# Designing a minibinder for an N-acetyltransferase domain-containing protein

The target is an N-acetyltransferase domain-containing protein.

Target sequence: MIVRRATVADLEQLAVLFDEYRQFYGASSNLKLSHQFLQQRFENHESVIFIHVKDEVITGFILLYLGFSSVACTTYYILDDVYVTPVYRRQGSAKQLIDTAIHFARHNNALRISLQTQNNNYQSHQLYEQMGFIKDNEFQTYHCFLK

Starting binder: SSGVLWDFLEQASKEQARAFEDAVKEYIDDADAATDEVLELARAAGYDLSDDDIASVREQVAFLLDLARQ

Folding the sequences together gives this model.
């Protein structure tokens, strides 16, 4: 199995997997929306996506967005999504995707990688902590919904 | 510079991405050979590689090979 950066040529397979990811977290299937969303991210160079590939099949992905820290005057990355197809779970695929994201971010002189995960997702908490992520105890998230 | 391999892969055709995957698989135990193949792919795609670019590609290929061997 190989990890590499996704290209627009991966869009057709990646859109299917991204739609599965969205459904796994409660969205209704909408392949057209998933495809258009990813296409725009590729066309506008607004994201960094790494994929796990086995025998020409994409089996997992990680999606990063670029962030900026004004106080530090530098960049960081936001780990927005990591997903591995159920068949390939518990084979280290998620860890390999996260390792690649960390390596990429470090190589690009990012300050950090930041993420949010659900409070009751104890398996993800353990994985991220084992990989060197530290729980934030200083800041809270506030939302003003605009719909 | 530091992002040449990642930029090549982001913009790669299906054939170029396959060639990269094949190079990693074929030379999984030979980082120098894998790096040479990846550099040739980037040059064929039109990248003008500085010495810093070459050093960066070598380091990133070594990381990807270590990952693939896990």
């Amino acid at each position: 199995m190989i990890v590499r950066r996704a290209t627009v040529a991966d869009l057709e397979q990646l859109a299917v997997l991204f739609d599965e990811y969205r459904q796994f977290y409660g969205a209704s299937s909408n392949l057209k929306l998933s495809h258009q969303f990813l296409q725009q991210r590729f066309e506008n160079h607004e994201s960094v996506i790494f994929i796990h590939v086995k025998d020409e099949v994409i089996t997992g992905f990680i999606l990063l967005y670029l962030g900026f820290s004004s106080v530090a005057c530098t960049t960081y990355y936001i780990l927005d999504d990591v997903y591995v197809t159920p068949v390939y779970r518990r084979q280290g695929s998620a860890k390999q995707l996260i390792d690649t994201a960390i390596h990429f971010a470090r190589h690009n002189n990012a300050l950090r990688i930041s993420l949010q995960t659900q409070n009751n997702n104890y398996q993800s908490h353990q994985l991220y902590e084992q990989m060197g992520f530290i729980k934030d105890n200083e800041f809270q998230t506030y939302h003003c919904f605009l719909k | 510079s530091s992002g040449v391999l990642w930029d090549f892969l982001e913009q790669a055709s299906k054939e170029q991405a396959r060639a990269f995957e094949d190079a990693v698989k074929e030379y999984i135990d030979d980082a120098d050979a894998a790096t040479d193949e990846v550099l040739e792919l980037a040059r064929a795609a039109g990248y003008d590689l500085s010495d810093d670019d070459i050093a960066s590609v070598r380091e990133q290929v070594a990381f990807l090979l270590d990952l693939a061997r896990q």

All structures and binding outcomes here are computational predictions, not measurements.

## The binder's N-terminal loop and first helix

Step 1. What happens when the binder's opening loop changes from Ser2 to Leu?

Result: The variant is a better predicted binder and becomes the baseline. Ser2 makes a backbone hydrogen bond with target His107, which leucine only grazes. Elsewhere, binder Lys25 gains a salt bridge to target Asp55, so the benefit may arise away from the change.

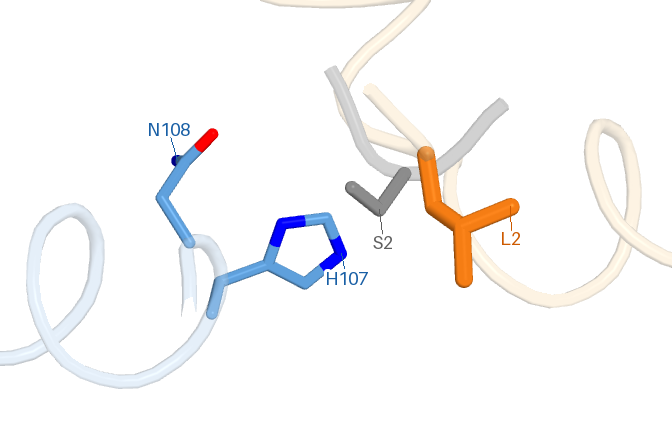
Ser2 to Leu, with the old side chain gray, the new one orange, and target His107 and Asn108 blue. Here and below, any dashes link polar atoms that lie close in one sampled model; the text follows the consensus of the predictions, so the two can differ.

Step 2. How does Glu10 to Asp, in the binder's first helix, fare?

Result: It is a far poorer predicted binder. Glu10 lies against target Arg5 in a salt bridge, hydrogen bonds to target His45 and has a backbone hydrogen bond with target Thr7. The variant cannot be placed reliably, perhaps because aspartate keeps the charge but lacks the reach.

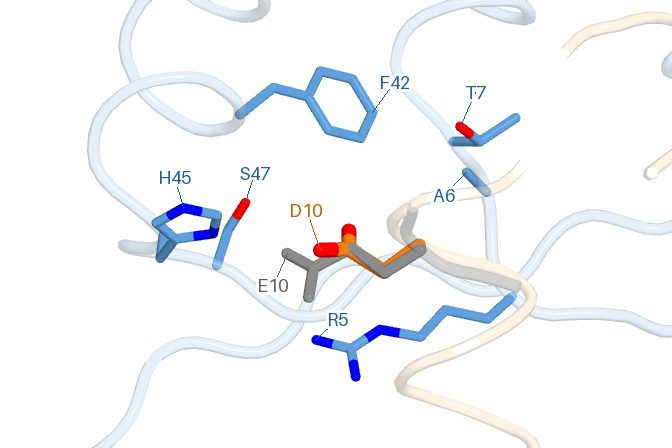
Glu10 to Asp, overlaid on the earlier pose near target Arg5, Thr7 and His45.

Step 3. What does Ser1 to Arg do at the binder's tip?

Result: This makes a much poorer predicted binder. Ser1 has no consistent target contact to lose, and the variant's placement is uncertain, so the contacts leave the drop unexplained.

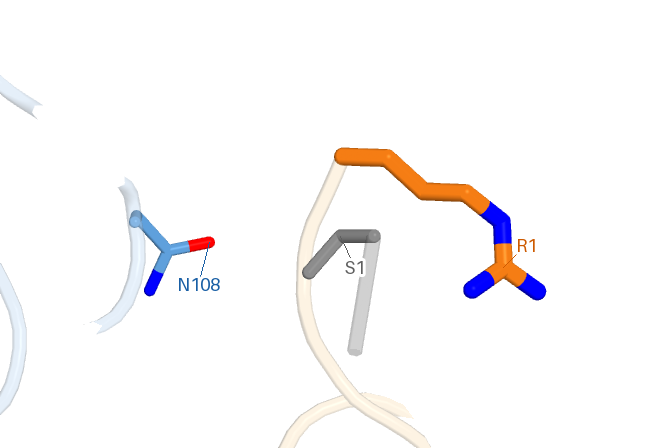
Ser1 to Arg, overlaid on the earlier pose near target Asn108.

Step 4. In the same loop, what follows from Gly3 to Asn?

Result: The design is a far poorer predicted binder, and the baseline stays. Gly3 only brushes target His107, and no dependable binding arrangement emerges with asparagine. So faint a contact offers little explanation.

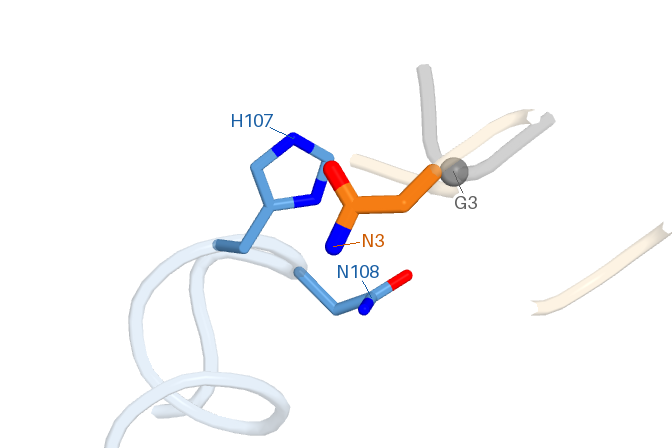
Gly3 to Asn, overlaid on the earlier pose near target His107 and Asn108.

## The binder's helices and the loop after the first helix

Step 5. What is the effect of Glu21 to Asp in the binder's second helix?

Result: A much poorer predicted binder emerges. Glu21 rests against target Arg4 and Val53 and forms a salt bridge with that arginine. The variant has no reliable placement, suggesting that the shorter acid cannot maintain this pairing.

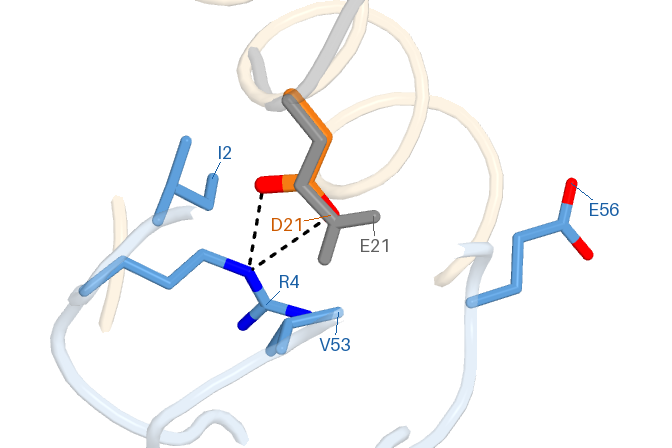
Glu21 to Asp beside target Ile2, Arg4, Val53 and Glu56.

Step 6. How does Lys14 to Ile, in the same helix, compare with the baseline?

Result: It is a poorer predicted binder. Lys14 makes only glancing contact with target Ala9, and the variant's position is uncertain. The contacts give no clear reason, though a hydrophobic, beta-branched residue may suit this helical site less well.

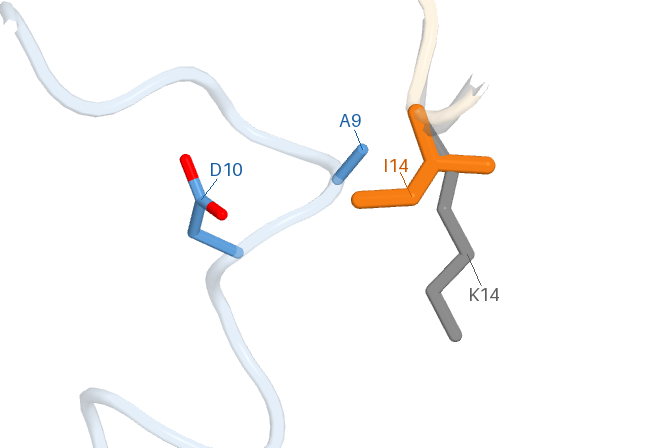
Lys14 to Ile beside target Ala9 and Asp10.

Step 7. What comes of Leu64 to Phe in the binder's fourth helix?

Result: The change yields a far poorer predicted binder. Leu64 just reaches target Val3, while the variant cannot be confidently positioned. The larger ring may crowd the interface or the binder's own helices.

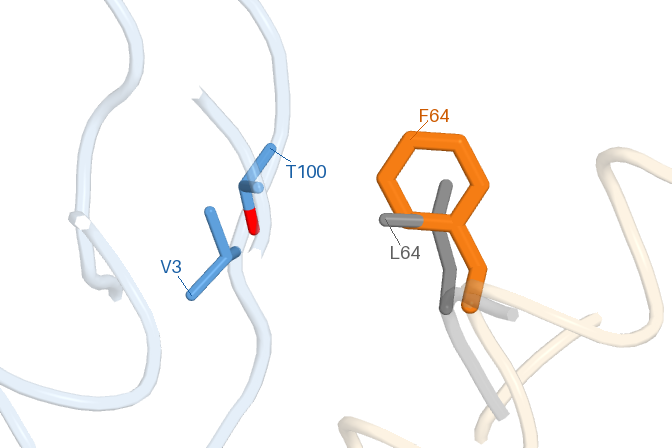
Leu64 to Phe beside target Val3 and Thr100.

Step 8. What if the binder changes from Glu10 to Asn?

Result: It becomes a much poorer predicted binder, with no dependable placement. Neutral asparagine cannot keep the salt bridge to target Arg5. Since aspartate also fares badly, glutamate's length probably matters, and charge alone is not enough.

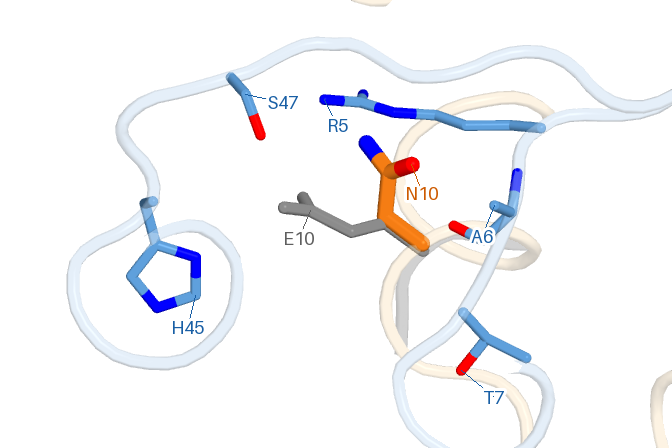
Glu10 to Asn, overlaid on the earlier pose near target Arg5, Thr7 and His45.

Step 9. How does the binder respond to Ala12 to Gly, in the loop after its first helix?

Result: The variant is a far poorer predicted binder, and its binding arrangement is unclear. Ala12 has a backbone hydrogen bond with target Thr7. Glycine could make that bond too, but its flexibility may loosen the loop that presents it.

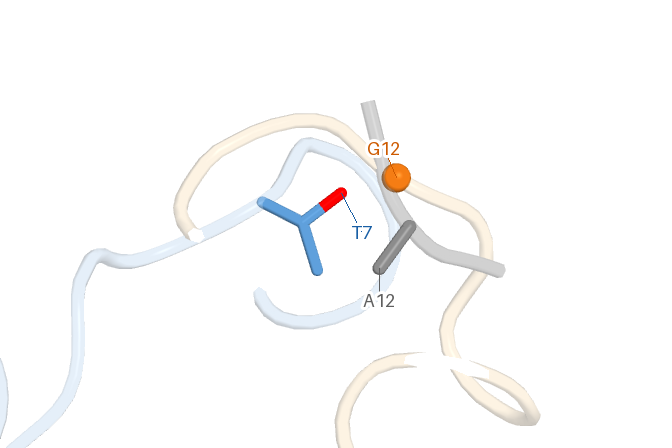
Ala12 to Gly, overlaid on the earlier pose near target Thr7.

Step 10. What does Leu67 to Ile do in the binder's fourth helix?

Result: It gives a better predicted binder, and Ile67 joins Leu2 in the baseline. Both leucine and isoleucine nestle against target Val3 and Gln96, with a backbone hydrogen bond to the latter. These unchanged contacts do not explain the gain, though isoleucine's branching may fit more snugly.

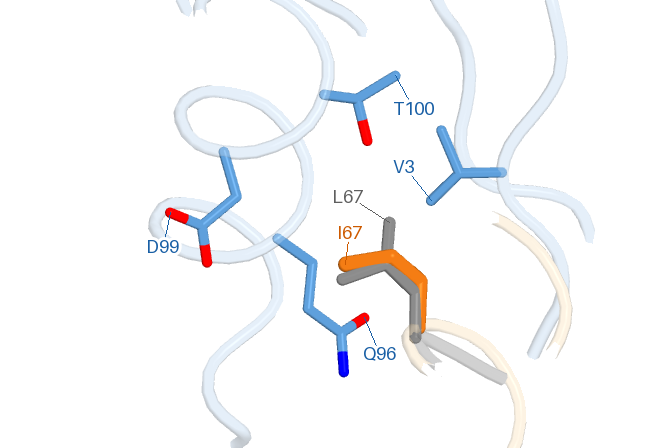
Leu67 to Ile beside target Val3, Gln96, Asp99 and Thr100.

## Around target Asn108, Arg5 and Arg4

Step 11. On this baseline, how does the binder change Gly3 to Asn fare?

Result: This time it produces a better predicted binder and is kept. Gly3 has no steady contact here, whereas Asn3 hydrogen bonds to target Asn108, a natural pairing of amides. Binder Leu2 also gains a backbone hydrogen bond to target His107, and binder Lys25 settles against target Ile2. Only binder Ile67 distinguishes this variant from that of step 4, so the outcome appears to depend on context.

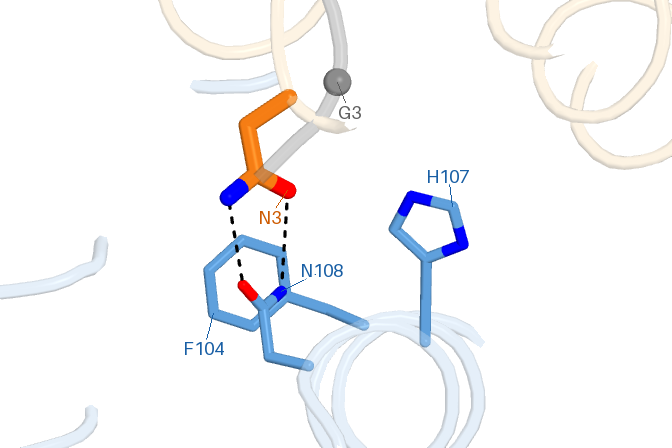
Gly3 to Asn beside target Phe104, His107 and Asn108.

Step 12. With Asn3 and Ile67 in the binder, what is the effect of Glu10 to Asp?

Result: Again, it is a far poorer predicted binder. The baseline's Glu10 still has its salt bridge to target Arg5 and backbone hydrogen bond to target Thr7, while the variant has no trustworthy placement. The need for reach seems to hold in both backgrounds.

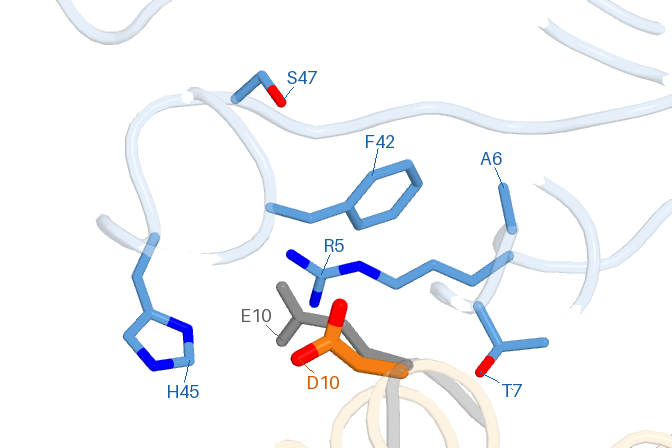
Glu10 to Asp, overlaid on the earlier pose near target Arg5, Thr7 and His45.

Step 13. What follows from Trp6 to Asp in the binder's first helix?

Result: The design becomes a much poorer predicted binder. Trp6 lies against target Arg5, Phe50 and Phe104, partners well suited to a broad aromatic ring. The variant cannot be placed reliably, probably because a small acid cannot cover this largely hydrophobic patch.

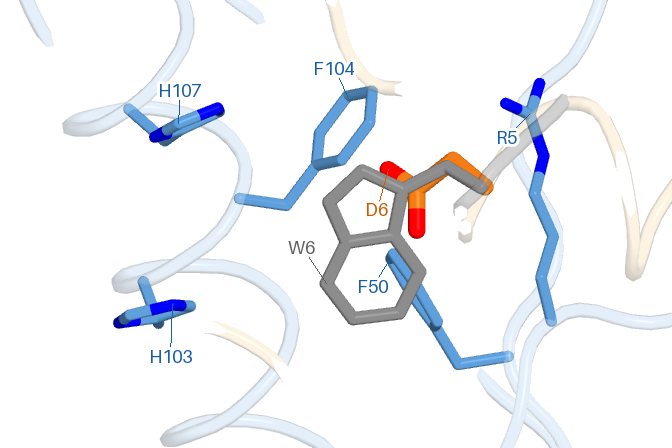
Trp6 to Asp, overlaid on the earlier pose near target Arg5, Phe50 and Phe104.

Step 14. One turn along that helix, what does Leu9 to Asn do?

Result: It makes a far poorer predicted binder, of uncertain position. Leu9 leans on target Arg4, and a polar amide may be a weak substitute for that nonpolar packing.

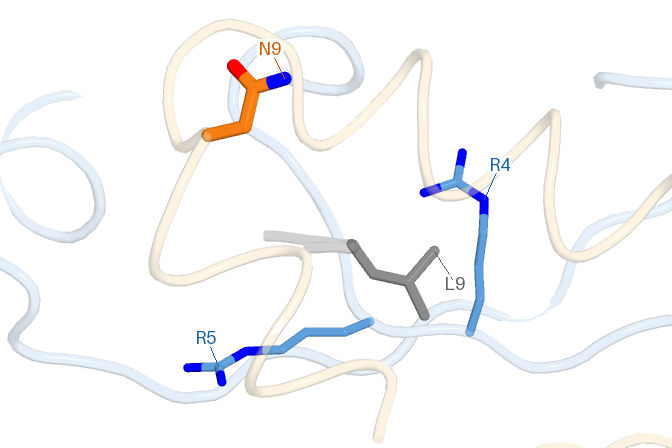
Leu9 to Asn, overlaid on the earlier pose near target Arg4 and Arg5.

Step 15. And Leu9 to Asp, at the same binder position?

Result: This too is a much poorer predicted binder. Aspartate could in principle pair with target Arg4, yet no convincing complex appears. Both replacements suggest that leucine's hydrophobic bulk, or its support of the helix, matters here.

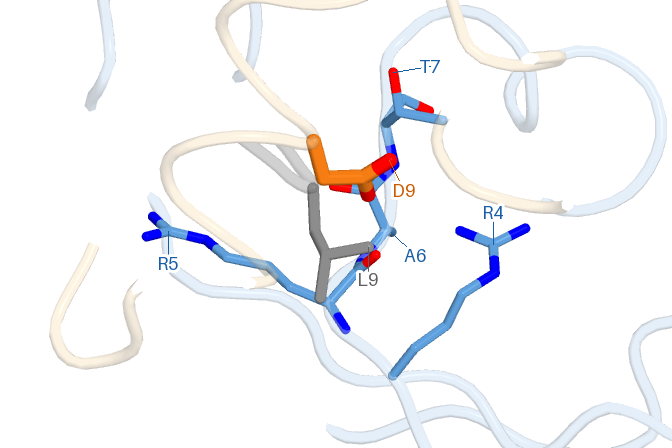
Leu9 to Asp, overlaid on the earlier pose near target Arg4, Arg5, Ala6 and Thr7.

## Along the target helix bearing His103 and His107

Step 16. How does Phe63 to Thr, in the binder's fourth helix, compare?

Result: The variant is a far poorer predicted binder. Phe63 sits against target Thr100 and His103. With threonine the placement is unreliable, plausibly because the small side chain cannot span that surface.

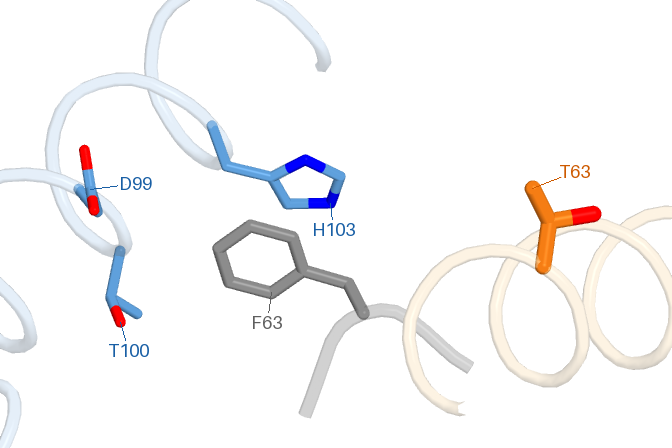
Phe63 to Thr, overlaid on the earlier pose near target Asp99, Thr100 and His103.

Step 17. What happens with Leu2 to Ser, which restores the binder's original residue?

Result: It is a better predicted binder, and the change is kept. Ser2 retains the backbone hydrogen bond to target His107 but loses leucine's packing there, while binder Ser1 now rests against that histidine. The contrast with step 1 suggests that binder Asn3, Ile67 or both alter what this position prefers.

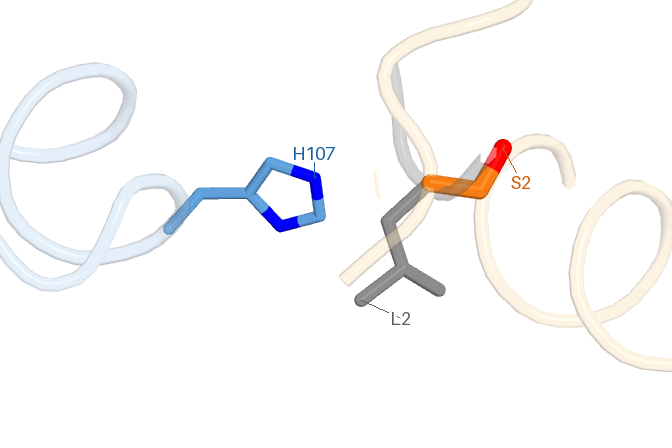
Leu2 to Ser beside target His107.

## The whole interface

The best design, from step 17, is a far better predicted binder than the start. It differs only by Gly3 to Asn and Leu67 to Ile.

Final binder: SSNVLWDFLEQASKEQARAFEDAVKEYIDDADAATDEVLELARAAGYDLSDDDIASVREQVAFLLDIARQ

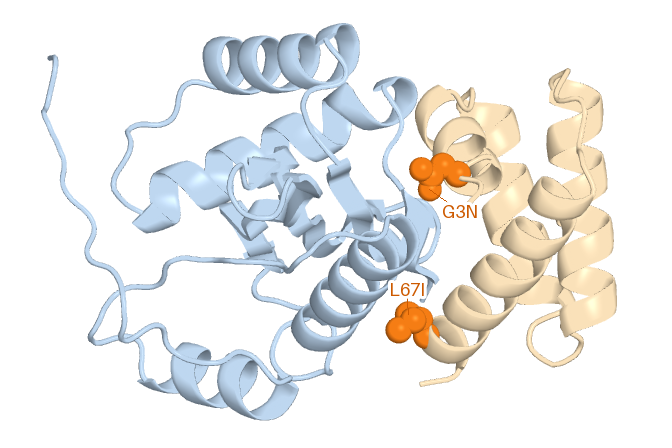
The final complex, with the target pale blue, the binder pale orange, and the changed binder side chains Asn3 and Ile67 as orange spheres.

The predictions favor long acidic side chains at binder positions 10 and 21, where glutamates pair with target Arg5 and Arg4. They also favor substantial nonpolar residues: binder Trp6 against target Arg5, Phe50 and Phe104, binder Leu9 against target Arg4, and binder Phe63 along target Asp99, Thr100 and His103. At binder position 67, isoleucine is preferred to leucine beside target Val3 and Gln96.

In the binder's opening loop, Ser2 and Asn3 supply hydrogen bonds to target His107 and Asn108, although their predicted advantage depends on the rest of the sequence.

Within the binder, the predictions argue against shortening either glutamate or putting small polar residues at positions 6, 9 and 63. They also disfavor arginine at 1, glycine at 12, isoleucine at 14 and phenylalanine at 64.